# A nanobody against GbpR, residue by residue

A glutamate stands out at this site on GbpR, an HTH-type transcriptional regulator from Alphaproteobacteria. It is the only acidic residue in a patch of helix and loop that also offers arginines, serines and hydrophobic side chains.

Target sequence, possibly one domain of the protein: MKLEEKHLAQLAAVVDAGGVTAGAARLGLSQPAVSRTLSALEIRVGEPLFRPGRRPLEPTLIGAQLAHHGRVILEASRQASETVAKFRAGSVGTIRIAGVPFFMDAFISVMIGEF

Starting nanobody: EVQLVESGGGLVQAGDSLRLSCTASGRTSGIDTMAWFRQAPGKEREFVSVIGLRTGYTDYADSVRGRFSISADSAKNTVYLQMNSLKPEDTAVYYCAVTEIPYYGGDLDPDDVDHWGQGTQVTVSS

Modelled complex:
């Protein structure tokens, strides 16, 4: 059985927000889409992920354990995005020091010469 | 195709109770959520109550919380709305609504409703 990383991330967002509407908003997803994800995840697991009739929304033991893994996935994704942002800030600064488009001019010259 | 038939509406006095029912028929295997909406003359259709058939979650509009109670008989594809301590402002056409979207709490957006009933009139006199 394989659990989808995106589904676990959605479960974590719902658990941390205490509700599907708020959890969906944190991820930029619609509430119906997240509700369908939670239902599909429950079917694959074969167990309820939330305690029935609780307000705010309360996870079961297995729901909380899977939400923990979803939280790890969300953090890894956030850190990957930060890494790209830091690389782009450093690369832009380096490229502009000489004021010469060093790599692109060499690539363009080769393409024109061959063709 | 899904067909919804509401019943139980009528004319009552303030403080009285009514019980609405709605039975779904046809291709009902995909229904996960059943709800009640209402529309007073000159007003927009508004959410009243919702129940998740699989999840067991329920919710209510603030205006009816504590007075109305929703329940379902999944074997009969039937939802009920028990309306106690009725007030003149509860006067409206009450609509049954269903959707395949699983319910985990919150209001049901009318744009997410897959099928609507024809409505049943509830009139509460002073």
């Amino acid at each position: 059985m394989k659990l989808e990383e995106k589904h676990l991330a959605q479960l974590a967002a719902v658990v941390d927000a205490g509700g599907v509407t708020a959890g969906a908003a944190r991820l930029g997803l619609s509430q119906p889409a997240v509700s369908r994800t939670l239902s599909a995840l429950e079917i694959r697991v074969g167990e309820p992920l939330f305690r029935p009739g609780r307000r705010p929304l309360e996870p079961t033991l297995i729901g909380a354990q899977l939400a923990h893994h979803g939280r790890v996935i969300l953090e890894a994704s956030r850190q990957a995005s930060e890494t790209v942002a830091k690389f782009r800030a450093g690369s832009v600064g380096t490229i502009r020091i000489a004021g010469v488009p060093f790599f692109m001019d060499a690539f363009i010259s080769v393409m024109i010469g061959e063709f | 195709e899904v067909q919804l038939v509401e019943s139980g509406g009528g004319l009552v006095q303030a403080g009285d109770s009514l019980r609405l029912s709605c039975t779904a028929s046809g291709r009902t295997s995909g229904i996960d959520t059943m709800a009640w909406f209402r529309q007073a003359p000159g007003k927009e259709r508004e959410f009243v109550s919702v129940i998740g058939l699989r999840t067991g979650y329920t919710d209510y509009a603030d205006s009816v919380r504590g007075r109305f109670s929703i329940s379902a008989d999944s074997a009969k594809n039937t939802v009920y709305l028990q309306m106690n301590s009725l007030k003149p402002e509860d006067t409206a056409v009450y609509y049954c609504a269903v959707t395949e979207i699983p319910y985990y709490g919150g209001d049901l957006d009318p744009d997410d409703v897959d099928h609507w009933g024809q409505g049943t009139q509830v009139t509460v006199s002073s």

Every structure and binding effect here is computed, not measured. Numbering runs sequentially along each chain, without an antibody scheme. Each trial changes the best design so far, called the parent.

## The helix around Glu42

Problem. Trial 1 makes Y104T in CDR3. The binder's Tyr104 rests against the target's Val20, Ser35, Leu38, Glu42 and Phe50, and hydrogen-bonds to Glu42 and the Ser39 backbone. Is the variant a stronger or a weaker candidate?

Solution. Far weaker, the prediction says, and no reliable binding pose emerges. Threonine has a hydroxyl, but is probably too short to reach the same partners or fill the ring's space.

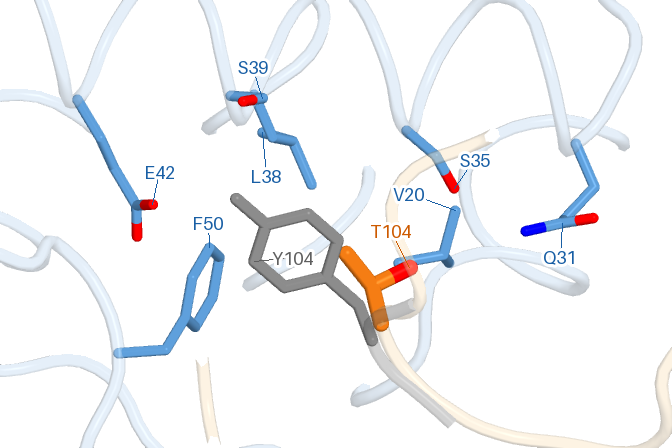
Y104T is laid onto the parent's pose near Val20, Leu38, Glu42 and Phe50, with the old side chain gray, the new one orange and target residues blue. Here and below, any dashes link polar atoms that lie close in one sampled model; the description keeps to bonds found in a majority of the models.

Problem. Trial 2 pairs R54S with P102Q. The binder's Arg54, in CDR2, forms a salt bridge with the target's Glu42 and a hydrogen bond with Ser39. Its Pro102, in CDR3, lies against the target's Ser35, Arg36 and Ser39. Does the pair tend to improve or spoil binding?

Solution. It is predicted to spoil it badly, leaving the pose uncertain. Serine gives up the charge and glutamine the rigid ring, so either could be responsible.

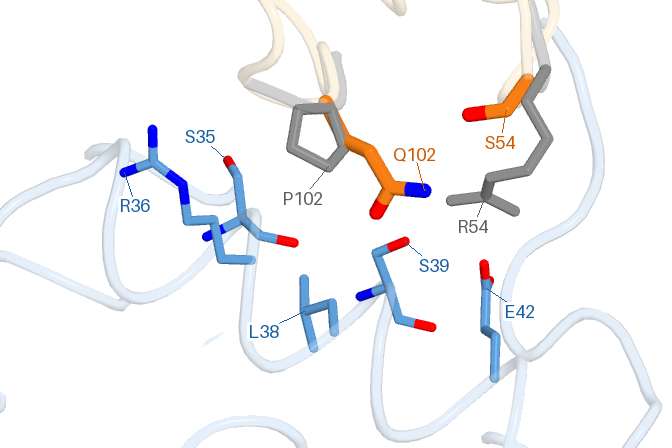
R54S and P102Q are laid onto the parent's pose beside the target's Ser35, Arg36, Ser39 and Glu42.

Problem. Trial 3 combines I101S with Y104M. The binder's Ile101 touches the target's Pro32, while Tyr104 sits between Val20, Leu38 and Phe50. Should we consider this a downgrade?

Solution. Yes, a large predicted downgrade, with no dependable pose. Serine offers little hydrophobic surface, and methionine lacks tyrosine's ring and hydroxyl. We cannot divide the blame.

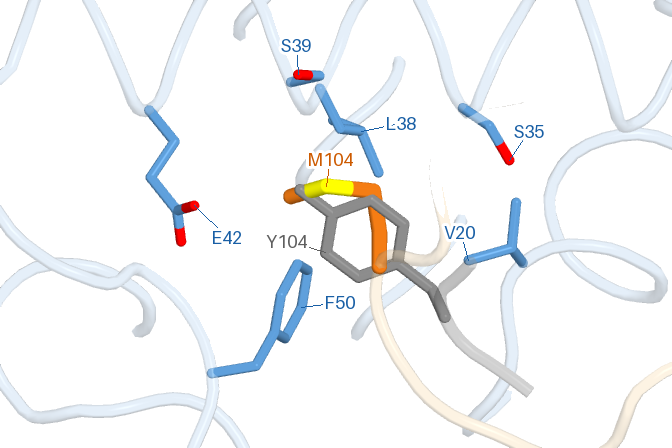
Y104M is shown with the target's Val20, Leu38, Glu42 and Phe50.

## The loop around Pro52

Problem. Trial 4 makes Y57T and D109E. The binder's Tyr57, in CDR2, covers the target's Pro52, Gly53 and Leu57 and hydrogen-bonds to the Arg51 backbone. Its Asp109 has no lasting target contact. Is binding enhanced?

Solution. No, predicted binding is diminished. Thr57 only grazes Pro52 and Gly53, and Glu109 finds no steady partner. Lost contact with the target's loop is the likelier cause, though the changes are not separated.

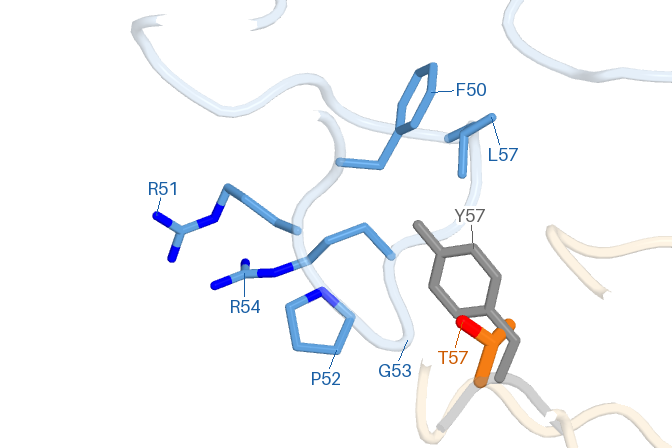
Y57T is shown against the target's Arg51, Pro52, Gly53 and Leu57.

Problem. Trial 5 joins T55F to Y57T. The binder's Thr55 just brushes the target's Pro52, while Tyr57 lies along that loop. The claim is that these changes would impair recognition. True?

Solution. True, modelled recognition is severely impaired, and the binder cannot be placed with confidence. The fall exceeds that in trial 4, so the bulky Phe55 may add trouble, but it is not tested alone.

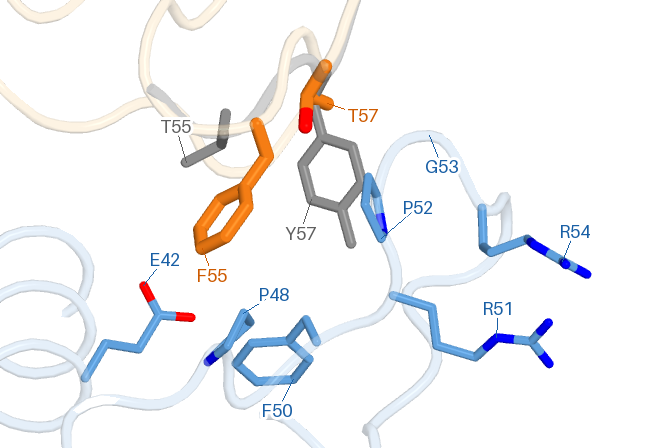
T55F and Y57T are laid onto the parent's pose near the target's Phe50, Arg51, Pro52 and Gly53.

Problem. Trial 6 makes Y57W, replacing the binder's ring that lies over the target's Pro52, Gly53 and Leu57 and bonds to the Arg51 backbone. Is this a stronger or a weaker candidate?

Solution. Neither; it is predicted to be about equivalent, and the parent stays. Trp57 leans on the target's Phe50, Arg51, Pro52 and Leu57. Its broad face plausibly makes up for the lost hydrogen bond.

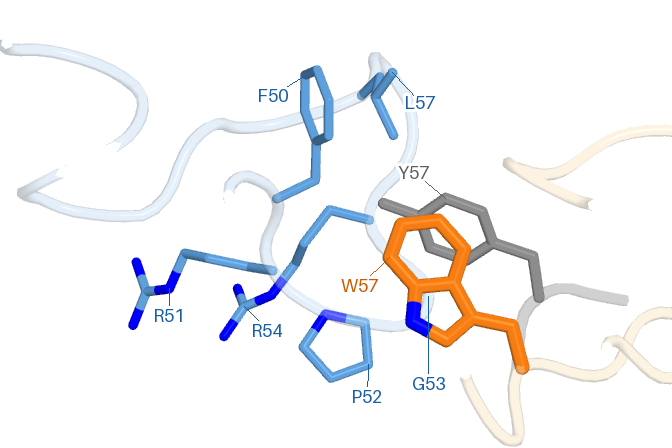
Y57W is shown with the target's Phe50, Arg51, Pro52 and Leu57.

## Across helix and loop

Problem. Trial 7 makes D59Y and P102N. The binder's Asp59 forms a salt bridge with the target's Arg55, and Pro102 sits on the helix at Ser35, Arg36 and Ser39. Does this tend to improve or spoil binding?

Solution. It spoils predicted binding greatly, and no convincing pose remains. A charge pair goes, and CDR3 may lose stiffness. As in trial 2, the proline is replaced alongside another change, so its own worth is uncertain.

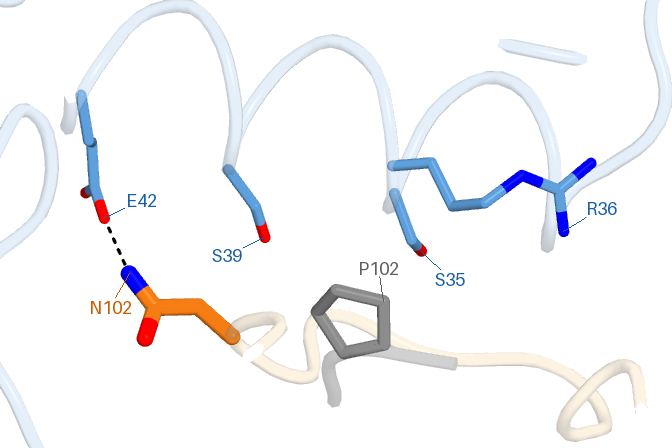
P102N is shown beside the target's Ser35, Arg36 and Ser39.

Problem. Trial 8 makes Y104S, exchanging the binder's ring among the target's Val20, Leu38, Glu42 and Phe50 for a small polar side chain. Is this a downgrade from the parent?

Solution. Yes, a steep one by prediction, without a trustworthy pose. As with threonine, a hydroxyl close to the backbone seems no substitute for one held out on a ring.

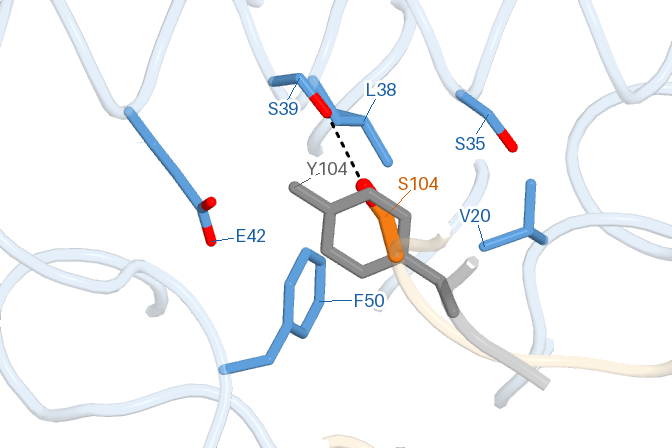
Y104S is shown with the target's Val20, Leu38, Ser39, Glu42 and Phe50.

Problem. Trial 9 combines Y57D with E100D. The binder's Tyr57 covers the target's Pro52 loop, and its Glu100, in CDR3, scarcely reaches the target's Arg36. Is binding enhanced?

Solution. Yes, predicted binding is enhanced, and both changes pass into the new parent. Asp57 touches Pro52, hydrogen-bonds to the Gly53 backbone and forms a salt bridge with the target's Arg55. Asp100 forms one with Arg36. Well-placed carboxylates probably suit these arginines, although neither change can claim the gain alone.

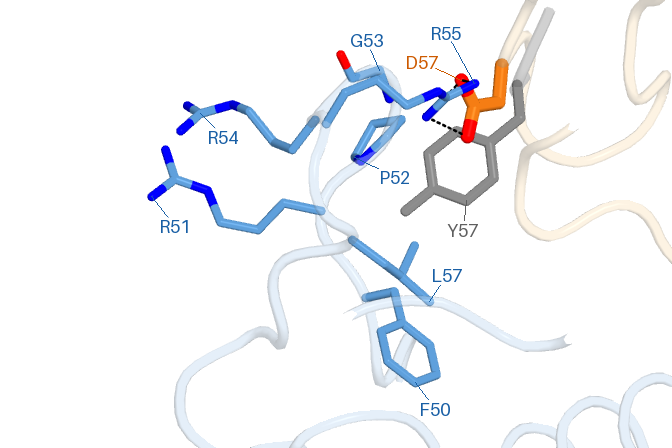
Y57D is shown with the target's Pro52, Gly53 and Arg55.

Problem. Trial 10 makes T58Y in CDR2. The binder's Thr58 hydrogen-bonds through its backbone to the target's Arg55. The claim is that this change would impair recognition. True?

Solution. Not true; recognition is predicted to improve, and Tyr58 joins the parent. The backbone bond survives, and the new residue settles against the target's Gly53. Having no side chain, glycine may leave a surface that a flat ring can cover.

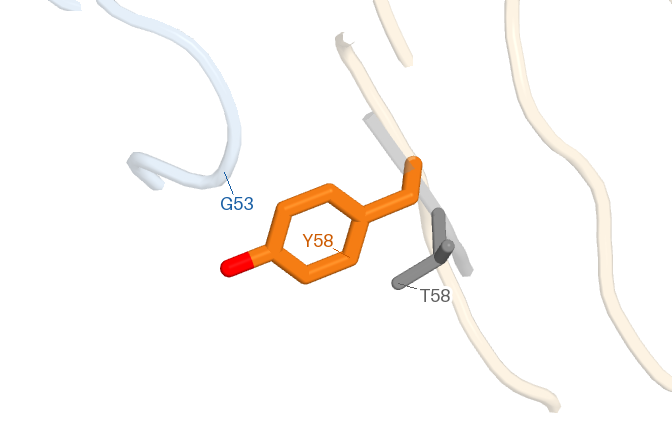
T58Y is shown next to the target's Gly53.

## CDR3 and the neighbouring CDR2

Problem. Trial 11 makes I101Y and D112Y. The binder's Ile101 rests on the target's Pro32, and Asp112 only skims Gln31 and Pro32. Is the variant a stronger or a weaker candidate?

Solution. Much weaker, as computed. Yet Tyr101 touches the target's Gln31, Pro32 and Arg36, Tyr112 touches Ser30, Gln31 and Pro32, and the backbone of the binder's Pro102 gains a hydrogen bond to Ser35. These added contacts do not explain the loss.

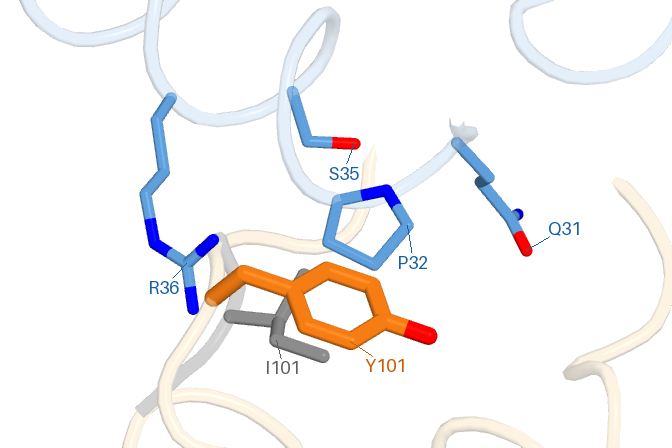
I101Y is shown with the target's Gln31, Pro32, Ser35 and Arg36.

Problem. Trial 12 makes Y104K. In this parent, the binder's Tyr104 lies against the target's Val20, Ser35, Leu38, Ser39, Glu42 and Phe50, with its hydrogen bonds intact. Does lysine tend to improve or spoil binding?

Solution. It is expected to spoil it badly, and the pose becomes unreliable. Lysine could in principle pair with Glu42, but a flexible, charged chain probably fits poorly among the hydrophobic neighbours.

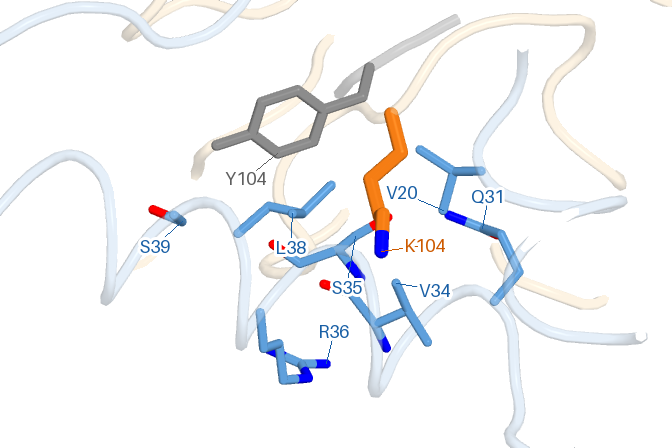
Y104K is laid onto the parent's pose near the target's Val20, Ser35, Leu38 and Ser39.

Problem. Trial 13 makes D57T. The binder's Asp57 touches the target's Pro52, bonds to the Gly53 backbone and pairs with Arg55. Should we count this as a downgrade?

Solution. Yes, a predicted downgrade. Thr57 makes only glancing contact with Pro52 and Gly53. The binder's Tyr58 loses its backbone bond to Arg55 and now touches the target's Arg54, which also comes near the like-charged Arg65 of the binder. Position 57 seems to need either an aromatic face or a carboxylate, and threonine has neither.

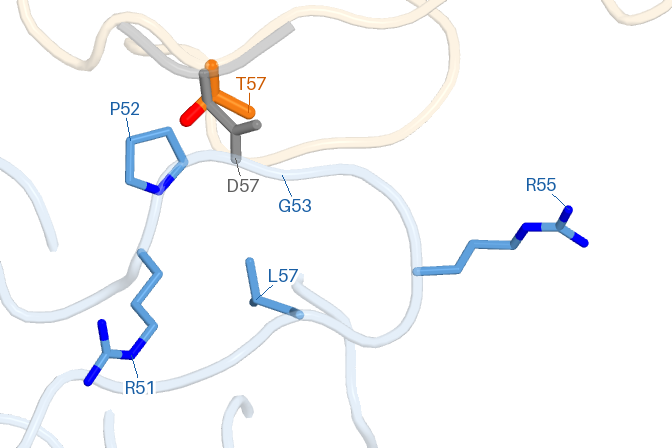
D57T is shown with the target's Pro52, Gly53 and Arg55.

Problem. Trial 14 pairs G56S with D100T. The binder's Gly56 lightly touches the target's Pro52, and Asp100 holds a salt bridge to Arg36. Is binding enhanced?

Solution. No, predicted binding is essentially unaltered, so the parent stays. Ser56 still only brushes Pro52, while Thr100 hydrogen-bonds to Arg36 through both side chain and backbone. Those bonds may stand in for the salt bridge.

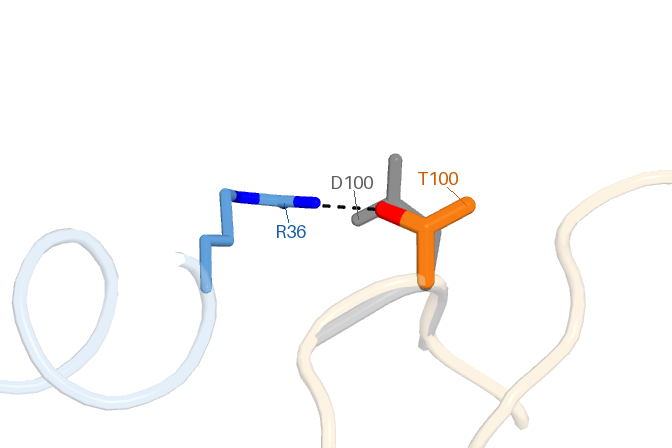
D100T is shown beside the target's Arg36.

Problem. Trial 15 makes Y104L, at the binder position that both fills the space by the target's Leu38 and Phe50 and bonds to Ser39 and Glu42. The claim is that this would impair recognition. True?

Solution. True, and the predicted loss is large. Leu104 keeps contact with Val20, Ser35 and Leu38, but loses Ser39, Glu42 and Phe50, hydrogen bonds included. The binder's Asp59 gains packing against the target's Arg55, evidently too little to compensate. Hydrophobicity without tyrosine's reach and hydroxyl appears insufficient.

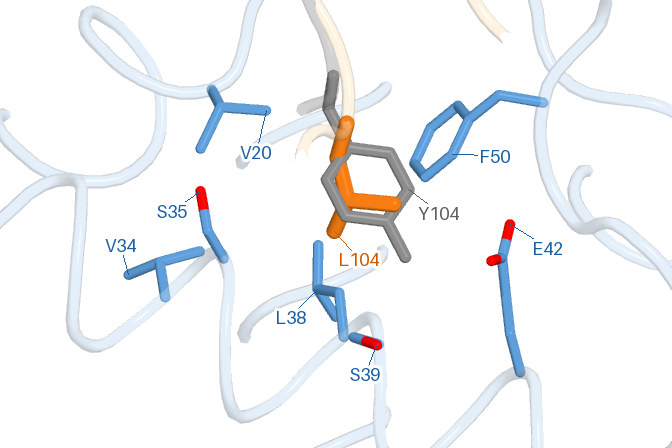
Y104L is shown with the target's Val20, Ser35, Leu38, Glu42 and Phe50.

Problem. Trial 16 makes I101T, where the binder's isoleucine sits against the target's Pro32. Is this a stronger or a weaker candidate?

Solution. Far weaker, according to the prediction. Thr101 still touches Pro32 and even adds a hydrogen bond to Arg36, so the contacts alone give no explanation. Isoleucine's nonpolar shape may matter, which would also fit the serine and tyrosine variants.

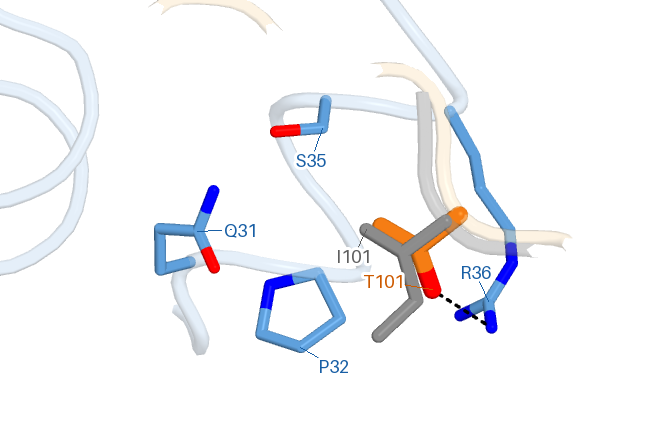
I101T is shown with the target's Pro32 and Arg36.

## The whole interface

The best design comes from trial 10 and carries Y57D, T58Y and E100D. It is predicted to bind far better than the starting nanobody, with a confidently modelled interface.

Final sequence: EVQLVESGGGLVQAGDSLRLSCTASGRTSGIDTMAWFRQAPGKEREFVSVIGLRTGDYDYADSVRGRFSISADSAKNTVYLQMNSLKPEDTAVYYCAVTDIPYYGGDLDPDDVDHWGQGTQVTVSS

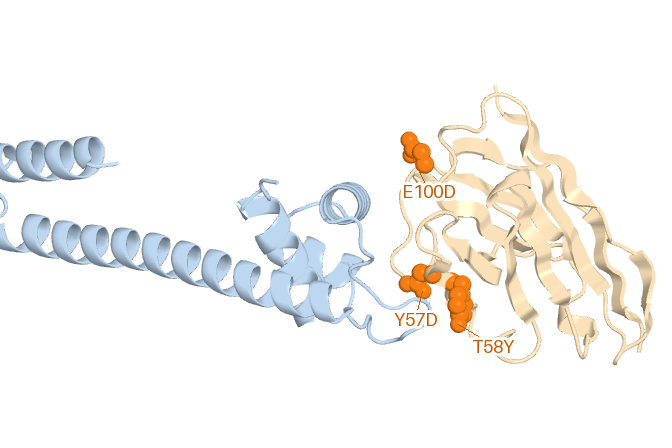
The final complex shows the target in pale blue and the binder in pale orange, with the side chains changed by Y57D, T58Y and E100D as orange spheres.

What does this target want? On its helical face, the predictions favor tyrosine at binder position 104, with a ring among Val20, Leu38 and Phe50 and hydrogen bonds to Ser39 and Glu42. They favor isoleucine at 101 against Pro32, and at 100 a partner for Arg36, either aspartate or apparently threonine. The binder's Arg54, Asp59 and Pro102 also look worth keeping, though they are only ever replaced in paired changes.

Along the target's loop, the predictions favor aspartate at binder position 57, reaching Arg55, and tyrosine at 58, against Gly53. Tyrosine and tryptophan at 57 serve about equally in the starting design.

The predictions argue against threonine at 57 or 101, and against small, aliphatic or positively charged replacements at 104. They also warn against assuming that extra contacts mean better binding, particularly around the target's Pro32.